Side-chain swaps in a minibinder against a bacterial four helix bundle protein

The target was a bacterial four helix bundle protein: MKEKLKKRTQTFAIDCGYLCSRFPATREYDAYCRQLIRCAASVGANYRAACRAKSDADFLNKLKIVEEEADESMYFLEILLIISQKEHQEIKRLLQEANELLSIIVASINTVRKRIKDKK

The starting minibinder was: QKEPSLKSPEKRRKIRKILEKVAREFPDDPMAEFYLIIANRIDEGGARFLKLLLEAEAEEAPPAMAALLREVIEILLS

The predicted pose of the binder on its target:
């Protein structure tokens, strides 16, 4: 499960990056695209780091970062959906993927919180 | 108005070497090794993606890391 999600989050980041490469290189698109790319890359990088966590507290902290960056990725994808005249199907696909990743991460956070609480 | 490029195998080799150095020198930063992972997975069509990523990251990275990321950006644009 962790290995599948590591690859899935990595693919999400790459797909967001390629999406951004297909937009015009204007100041406006580049500003939003840089932010999307940063957030999406951070999802993959921090989930990968979470898989190497040394404690439940470290794992939880990394998962919270993943949650925040996935939510922010959705925010910038929504902006691109509004302003762009193309790529709508790919943007919607990536929005759905980000939402699914977010749901998985939230479930993991809840599980880890319960585990930490049960340990005191 | 220079466009980033990854068509040259020599450029790709230089970029990988710098990103390997970033990963070695900043082992506690989750992003440090991720740049190398991304660089190894993209094709020549990903040059603009890599440029945008490294620009965004260099603005917030520690000075030593930011300098290395900017070297990669310069190679992309060369």
């Amino acid at each position: 499960m962790k290995e599948k999600l590591k690859k899935r989050t990595q693919t999400f980041a790459i797909d967001c990056g390629y999406l951004c490469s297909r937009f015009p290189a204007t100041r406006e698109y580049d500003a939003y695209c840089r932010q999307l790319i940063r957030c999406a890359a951070s999802v993959g990088a921090n989930y990968r780091a979470a898989c190497r966590a040394k404690s439940d507290a470290d794992f939880l902290n990394k998962l919270k970062i993943v949650e925040e960056e996935a939510d922010e990725s959705m925010y910038f994808l929504e902006i691109l959906l509004i302003i762009s005249q193309k790529e709508h199907q790919e943007i919607k696909r990536l929005l759905q993927e980000a939402n699914e990743l977010l749901s998985i991460i939230v479930a993991s956070i809840n599980t880890v919180r319960k585990r930490i609480k049960d340990k005191k | 108005q220079k466009e980033p490029s990854l068509k040259s195998p020599e450029k790709r080799r230089k970029i990988r070497k710098i990103l390997e150095k970033v990963a070695r020198e900043f082992p506690d930063d989750p992003m440090a090794e991720f740049y190398l992972i991304i660089a190894n997975r993209i094709d020549e069509g990903g040059a603009r993606f890599l440029k945008l990523l490294l620009e965004a990251e260099a603005e917030e990275a520690p000075p030593a890391m930011a300098a290395l990321l900017r070297e990669v950006i310069e190679i992309l644009l060369s």

All structures and effects on binding described here were predicted by computation, and none was measured in a laboratory.

The first variant, P30W+F34V, changed a binder loop proline that lay against target A45, N46 and A49, and a helix 2 phenylalanine that touched target Q10, A13, A41, G44 and A45. Computed binding fell sharply, so the starting design remained the parent sequence. The variant could not be placed reliably on the target, leaving the cause unresolved.

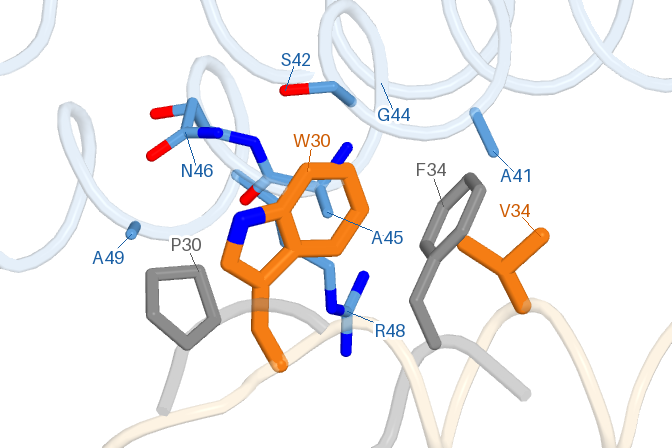
P30W+F34V is laid onto the parent's pose near target A41, A45 and A49, with old side chains gray, new ones orange and target residues blue. Here and below, any dashes link polar atoms that lie close in one sampled model; the text counts only contacts that most of the models share.

In R41V+L52R, the helix 2 arginine had hydrogen-bonded to target Q10 and touched I14, while the helix 3 leucine had met target D30, R34 and I37. The pair was predicted to be deleterious. V41 kept only target I14. R52 paired with target D30 and bonded to the C20 backbone, perhaps competing with binder R48, which lost its bonds to target C20 and F23.

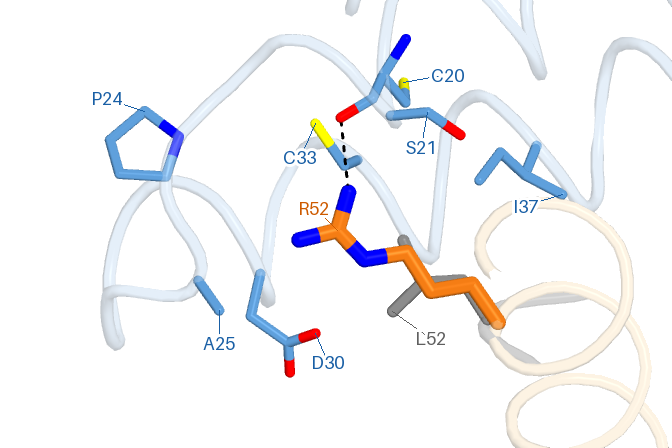
L52R is shown with target C20, D30 and I37.

F34G+F49L replaced both the ring beside target G44 and A45 and a helix 3 ring resting on target I14, G17 and I37. Computed binding went down steeply. G34 made no lasting contact and L49 reached only target G17, suggesting that smaller residues left these surfaces uncovered.

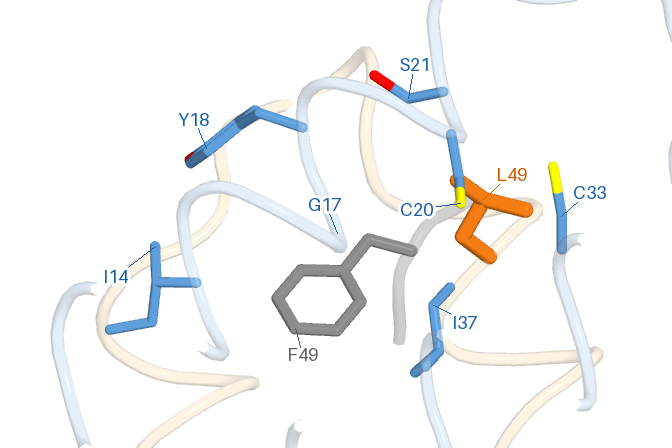
F49L is shown with target I14, G17 and I37.

E33D+L52I shortened a helix 2 glutamate that formed salt bridges with target R48 and R52, and reshaped the leucine over target D30, R34 and I37. These swaps were expected to hurt badly. Although both were chemically conservative, no dependable pose emerged to explain the loss.

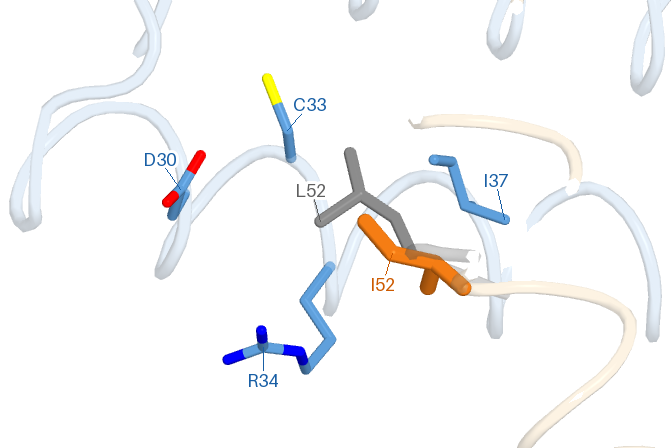
L52I is shown with target D30, R34 and I37.

F49V+A56V altered helix 3, where F49 covered target I14, G17 and I37, and A56 touched target R34. The prediction was strongly deleterious. V56 added target I37 and R38, but V49 met only target G17 and Y18 and lost the backbone hydrogen bond to target S21. Removing the ring probably outweighed the added packing.

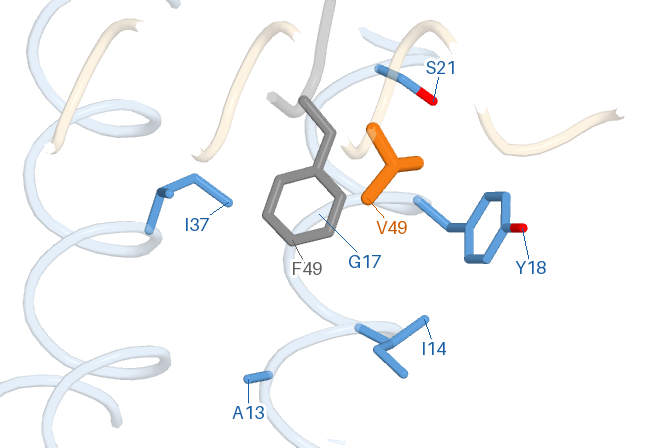
F49V is shown with target G17, Y18 and S21.

E33Y+G46Y put tyrosines in place of the glutamate bridging target R48 and R52 and a loop glycine that grazed target Y18. Computed binding dropped far below that of the parent sequence. Y33 leaned on target R48, and Y46 touched target I14 and hydrogen-bonded to Y18. Binder F34, however, lost target Q10, G44 and A45, so the added bulk may have unseated it.

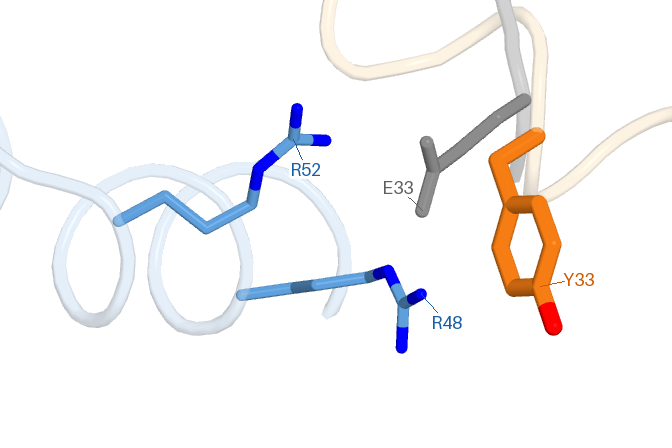
E33Y is shown with target R48 and R52.

F34Y+E57F added a hydroxyl to the ring over target A41, G44 and A45, and replaced a helix 3 glutamate that scarcely reached target R38. Computed binding went up, and this variant became the parent sequence. Y34 kept most of the old contacts, exchanging target A13 for R48, while F57 lay against target R38. Aromatic packing along arginine side chains may have helped, though neither swap was tested alone.

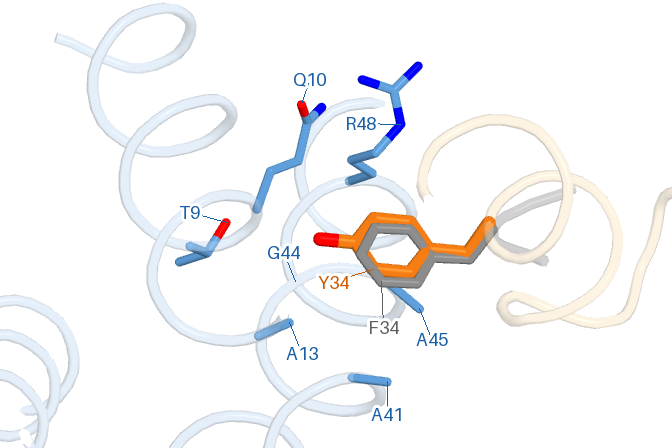
F34Y is shown with target A41, G44, A45 and R48.

Y34L+A56Q exchanged that tyrosine, which spanned target Q10, A41, G44, A45 and R48, and the alanine beside target R34. The combination was expected to hurt. Q56 bonded to the target R34 backbone, but L34 touched only target I14, and binder P30 lost target N46 and A49. The binder apparently shifted without the ring.

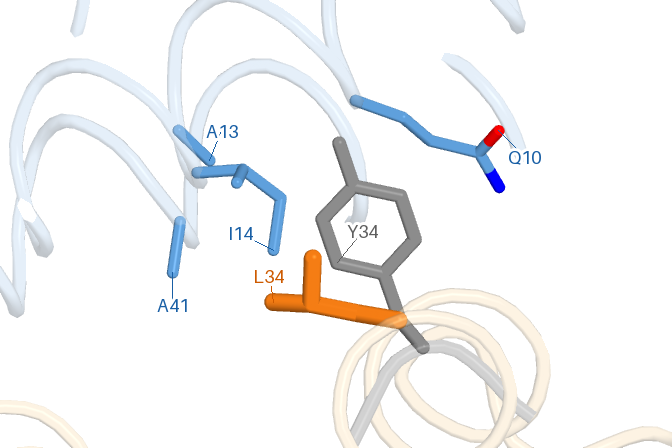
Y34L is shown near target I14 and A41, with the old binder laid onto the new pose.

Y34D+F49S placed small polar residues where binder rings had covered target G44 and A45 and target I14, G17 and I37, respectively. A large fall in computed binding followed. No trustworthy pose was found, plausibly because aspartate and serine offer little to these nonpolar patches.

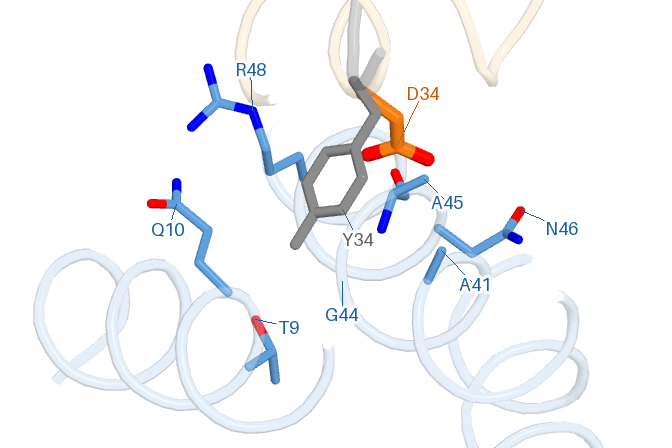
Y34D is laid onto the parent's pose near target G44, A45 and R48.

E33N+R41Y changed two helix 2 residues, one paired with target R48 and R52, the other hydrogen-bonded to target Q10 and T11. The variant was predicted to be neutral and was not kept. N33 had no stable partner and Y41 touched only target I14, suggesting that those polar links were dispensable here.

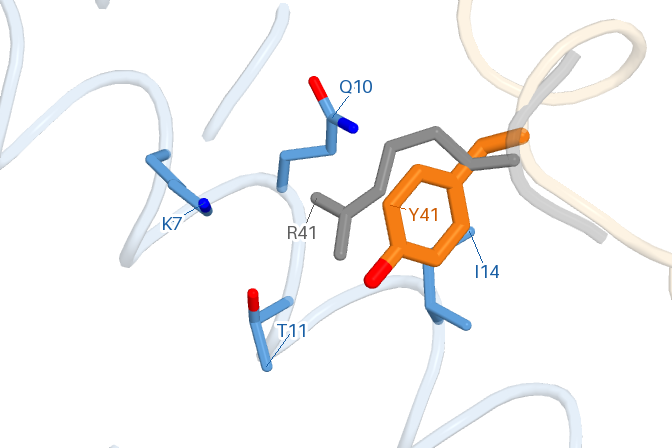
R41Y is shown with target Q10, T11 and I14.

In E33Q+Y34T, the swaps fell on the same glutamate and the neighboring tyrosine over target G44 and A45. Computed binding declined greatly. Q33 rested on target R48, T34 held no persistent contact, and binder P30 again lost target N46 and A49. The missing ring was the likelier cause.

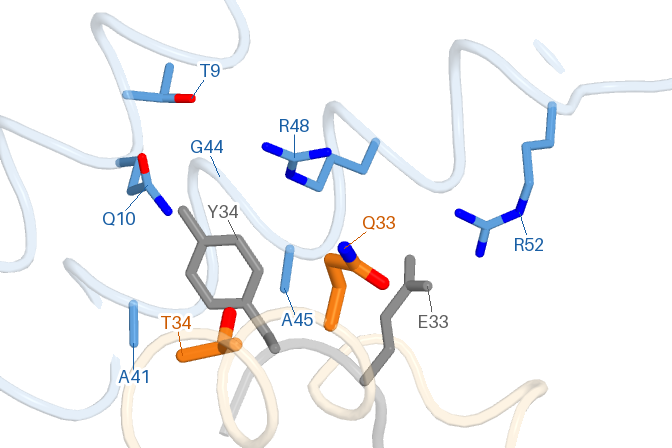
E33Q+Y34T is shown with target G44, A45, R48 and R52.

E33Q+R48Y repeated the glutamine swap and replaced a helix 3 arginine that paired with target D30 and bonded to the target backbone at S21, F23 and P24. Computed binding was essentially unchanged, and the parent sequence stayed. Q33 only brushed target R48, while Y48 lay on target C20 and S21 and hydrogen-bonded to D30, possibly compensating for the arginine. Tolerance of E33Q here further implicated Y34T in the preceding variant.

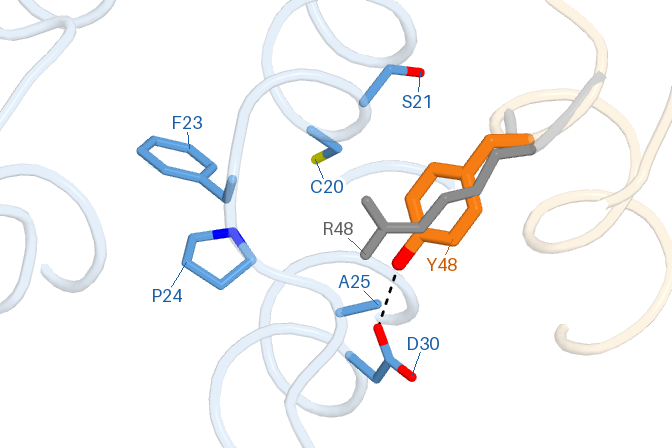
Binder R48Y is shown with target C20, S21 and D30.

E33G+E55L replaced the glutamate facing target R48 and R52 and a helix 3 glutamate salt-bridged to target R34. This pair was expected to make little difference and was not carried forward. G33 had no regular contact, whereas L55 lay along target R34. Nonpolar contact with the arginine's stem may have substituted for charge pairing.

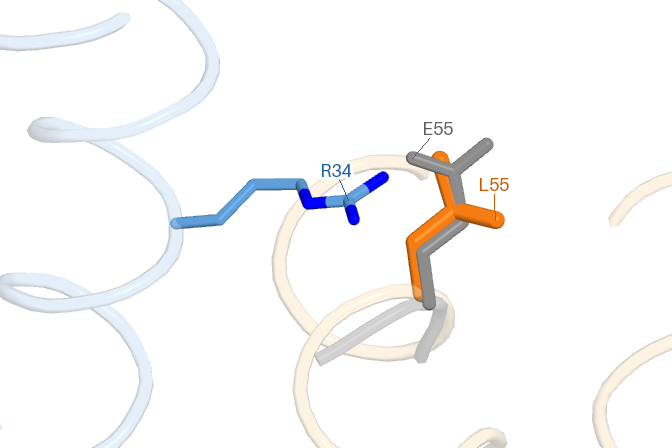
E55L is shown with target R34.

F49H+L52F changed the ring on target I14, G17, Y18 and I37 and the leucine that also met target I37. It was predicted to be highly deleterious. H49 retained target I14, G17 and I37, and F52 touched target D30 and I37, so the contacts explained little. Histidine may have been too polar, or F52 too bulky, as binder A56 lost target R34.

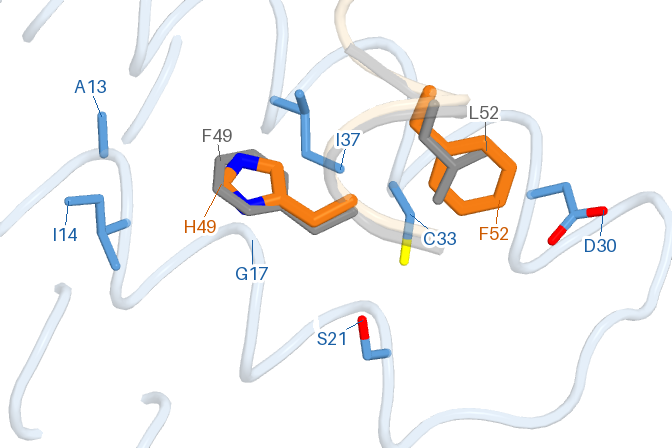
F49H+L52F is shown with target I14, G17, D30 and I37.

R41N+G45D replaced the arginine that reached target Q10, T11 and I14, and a loop glycine that skimmed target Y18 and S21. The swaps were predicted to be beneficial, and both entered the parent sequence. N41 kept a hydrogen bond to target Q10, while D45 hardly touched target Y18. These contacts did not account for the gain, and neither swap could be credited alone.

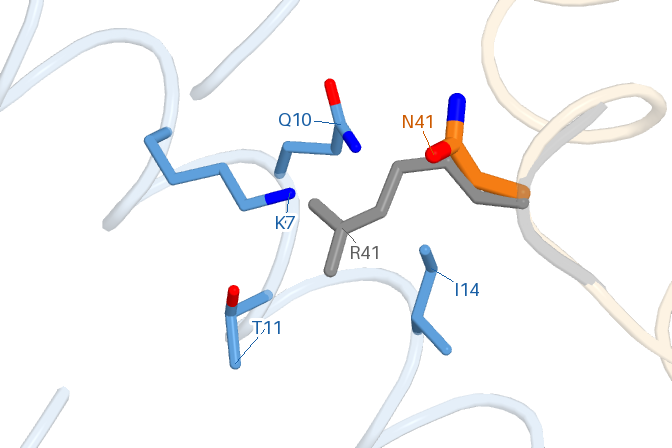
R41N is shown with target Q10, T11 and I14.

N41L+F57L substituted leucines for the asparagine bonded to target Q10 and the ring on target R38. Computed binding went down heavily. L41 made only glancing contact with target Q10 and I14, and L57 still met target R38. The lost hydrogen bond or the smaller surface at binder position 57 may have contributed, but the size of the drop was unexplained.

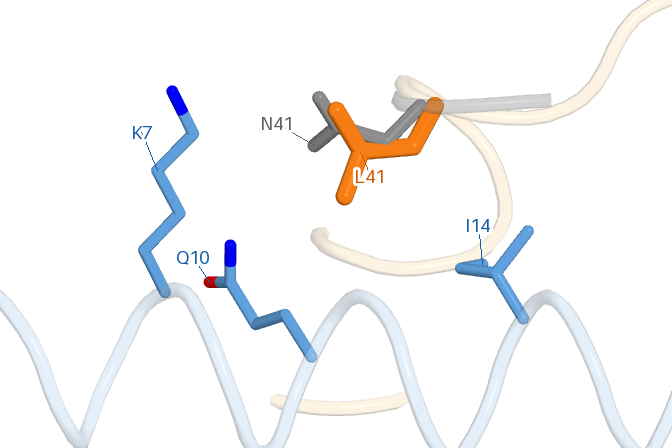
N41L is shown with target K7, Q10 and I14.

I37Q+N41A altered a helix 2 isoleucine lying against target Q10 and R48, along with the asparagine bonded to target Q10. The variant was expected to hurt binding. Binder A41 scarcely reached the target. Binder Q37 hydrogen-bonded to target R48, which lost its salt bridge with binder E33. Reduced contact around target Q10 was one possible cause.

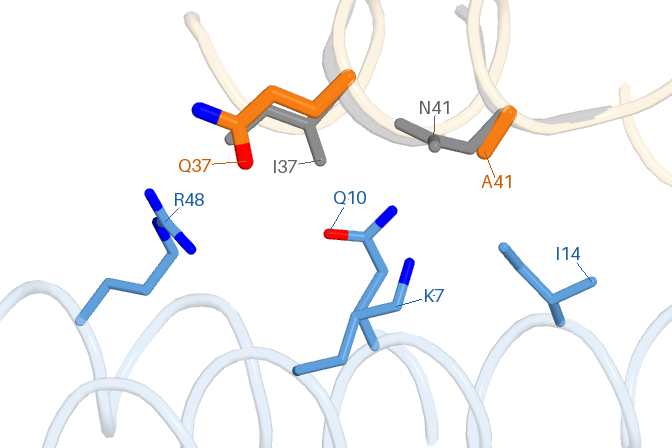
Binder I37Q+N41A is shown with target Q10, I14 and R48.

The best design overall carried F34Y+R41N+G45D+E57F, with a confidently modelled interface and computed binding far above that of the start: QKEPSLKSPEKRRKIRKILEKVAREFPDDPMAEYYLIIANNIDEDGARFLKLLLEAFAEEAPPAMAALLREVIEILLS

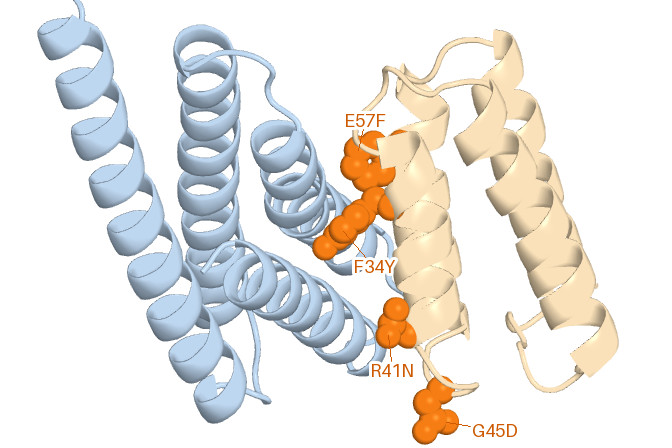
The final complex is shown with the target pale blue, the binder pale orange and side chains that differ from the start as orange spheres.

Against this target, the predictions favored aromatic rings over helix surfaces left open by glycines: tyrosine or phenylalanine at binder position 34, over target G44 and A45, and phenylalanine at position 49, over target G17 between I14 and I37. They also favored binder L52 on target I37, binder F57 on target R38, and binder I37 and N41 beside target Q10, with D45 in the binder loop. Because swaps came in pairs, these assignments remained inferences.

Salt bridges appeared less important, since neutral variants included asparagine, glutamine or glycine at binder position 33, tyrosine at 48 and leucine at 55. The predictions argued against nonaromatic residues at binder position 34, smaller or more polar ones at 49, aliphatic ones at 41, and replacing L52. New contacts elsewhere never made up for a variant's loss of either central ring.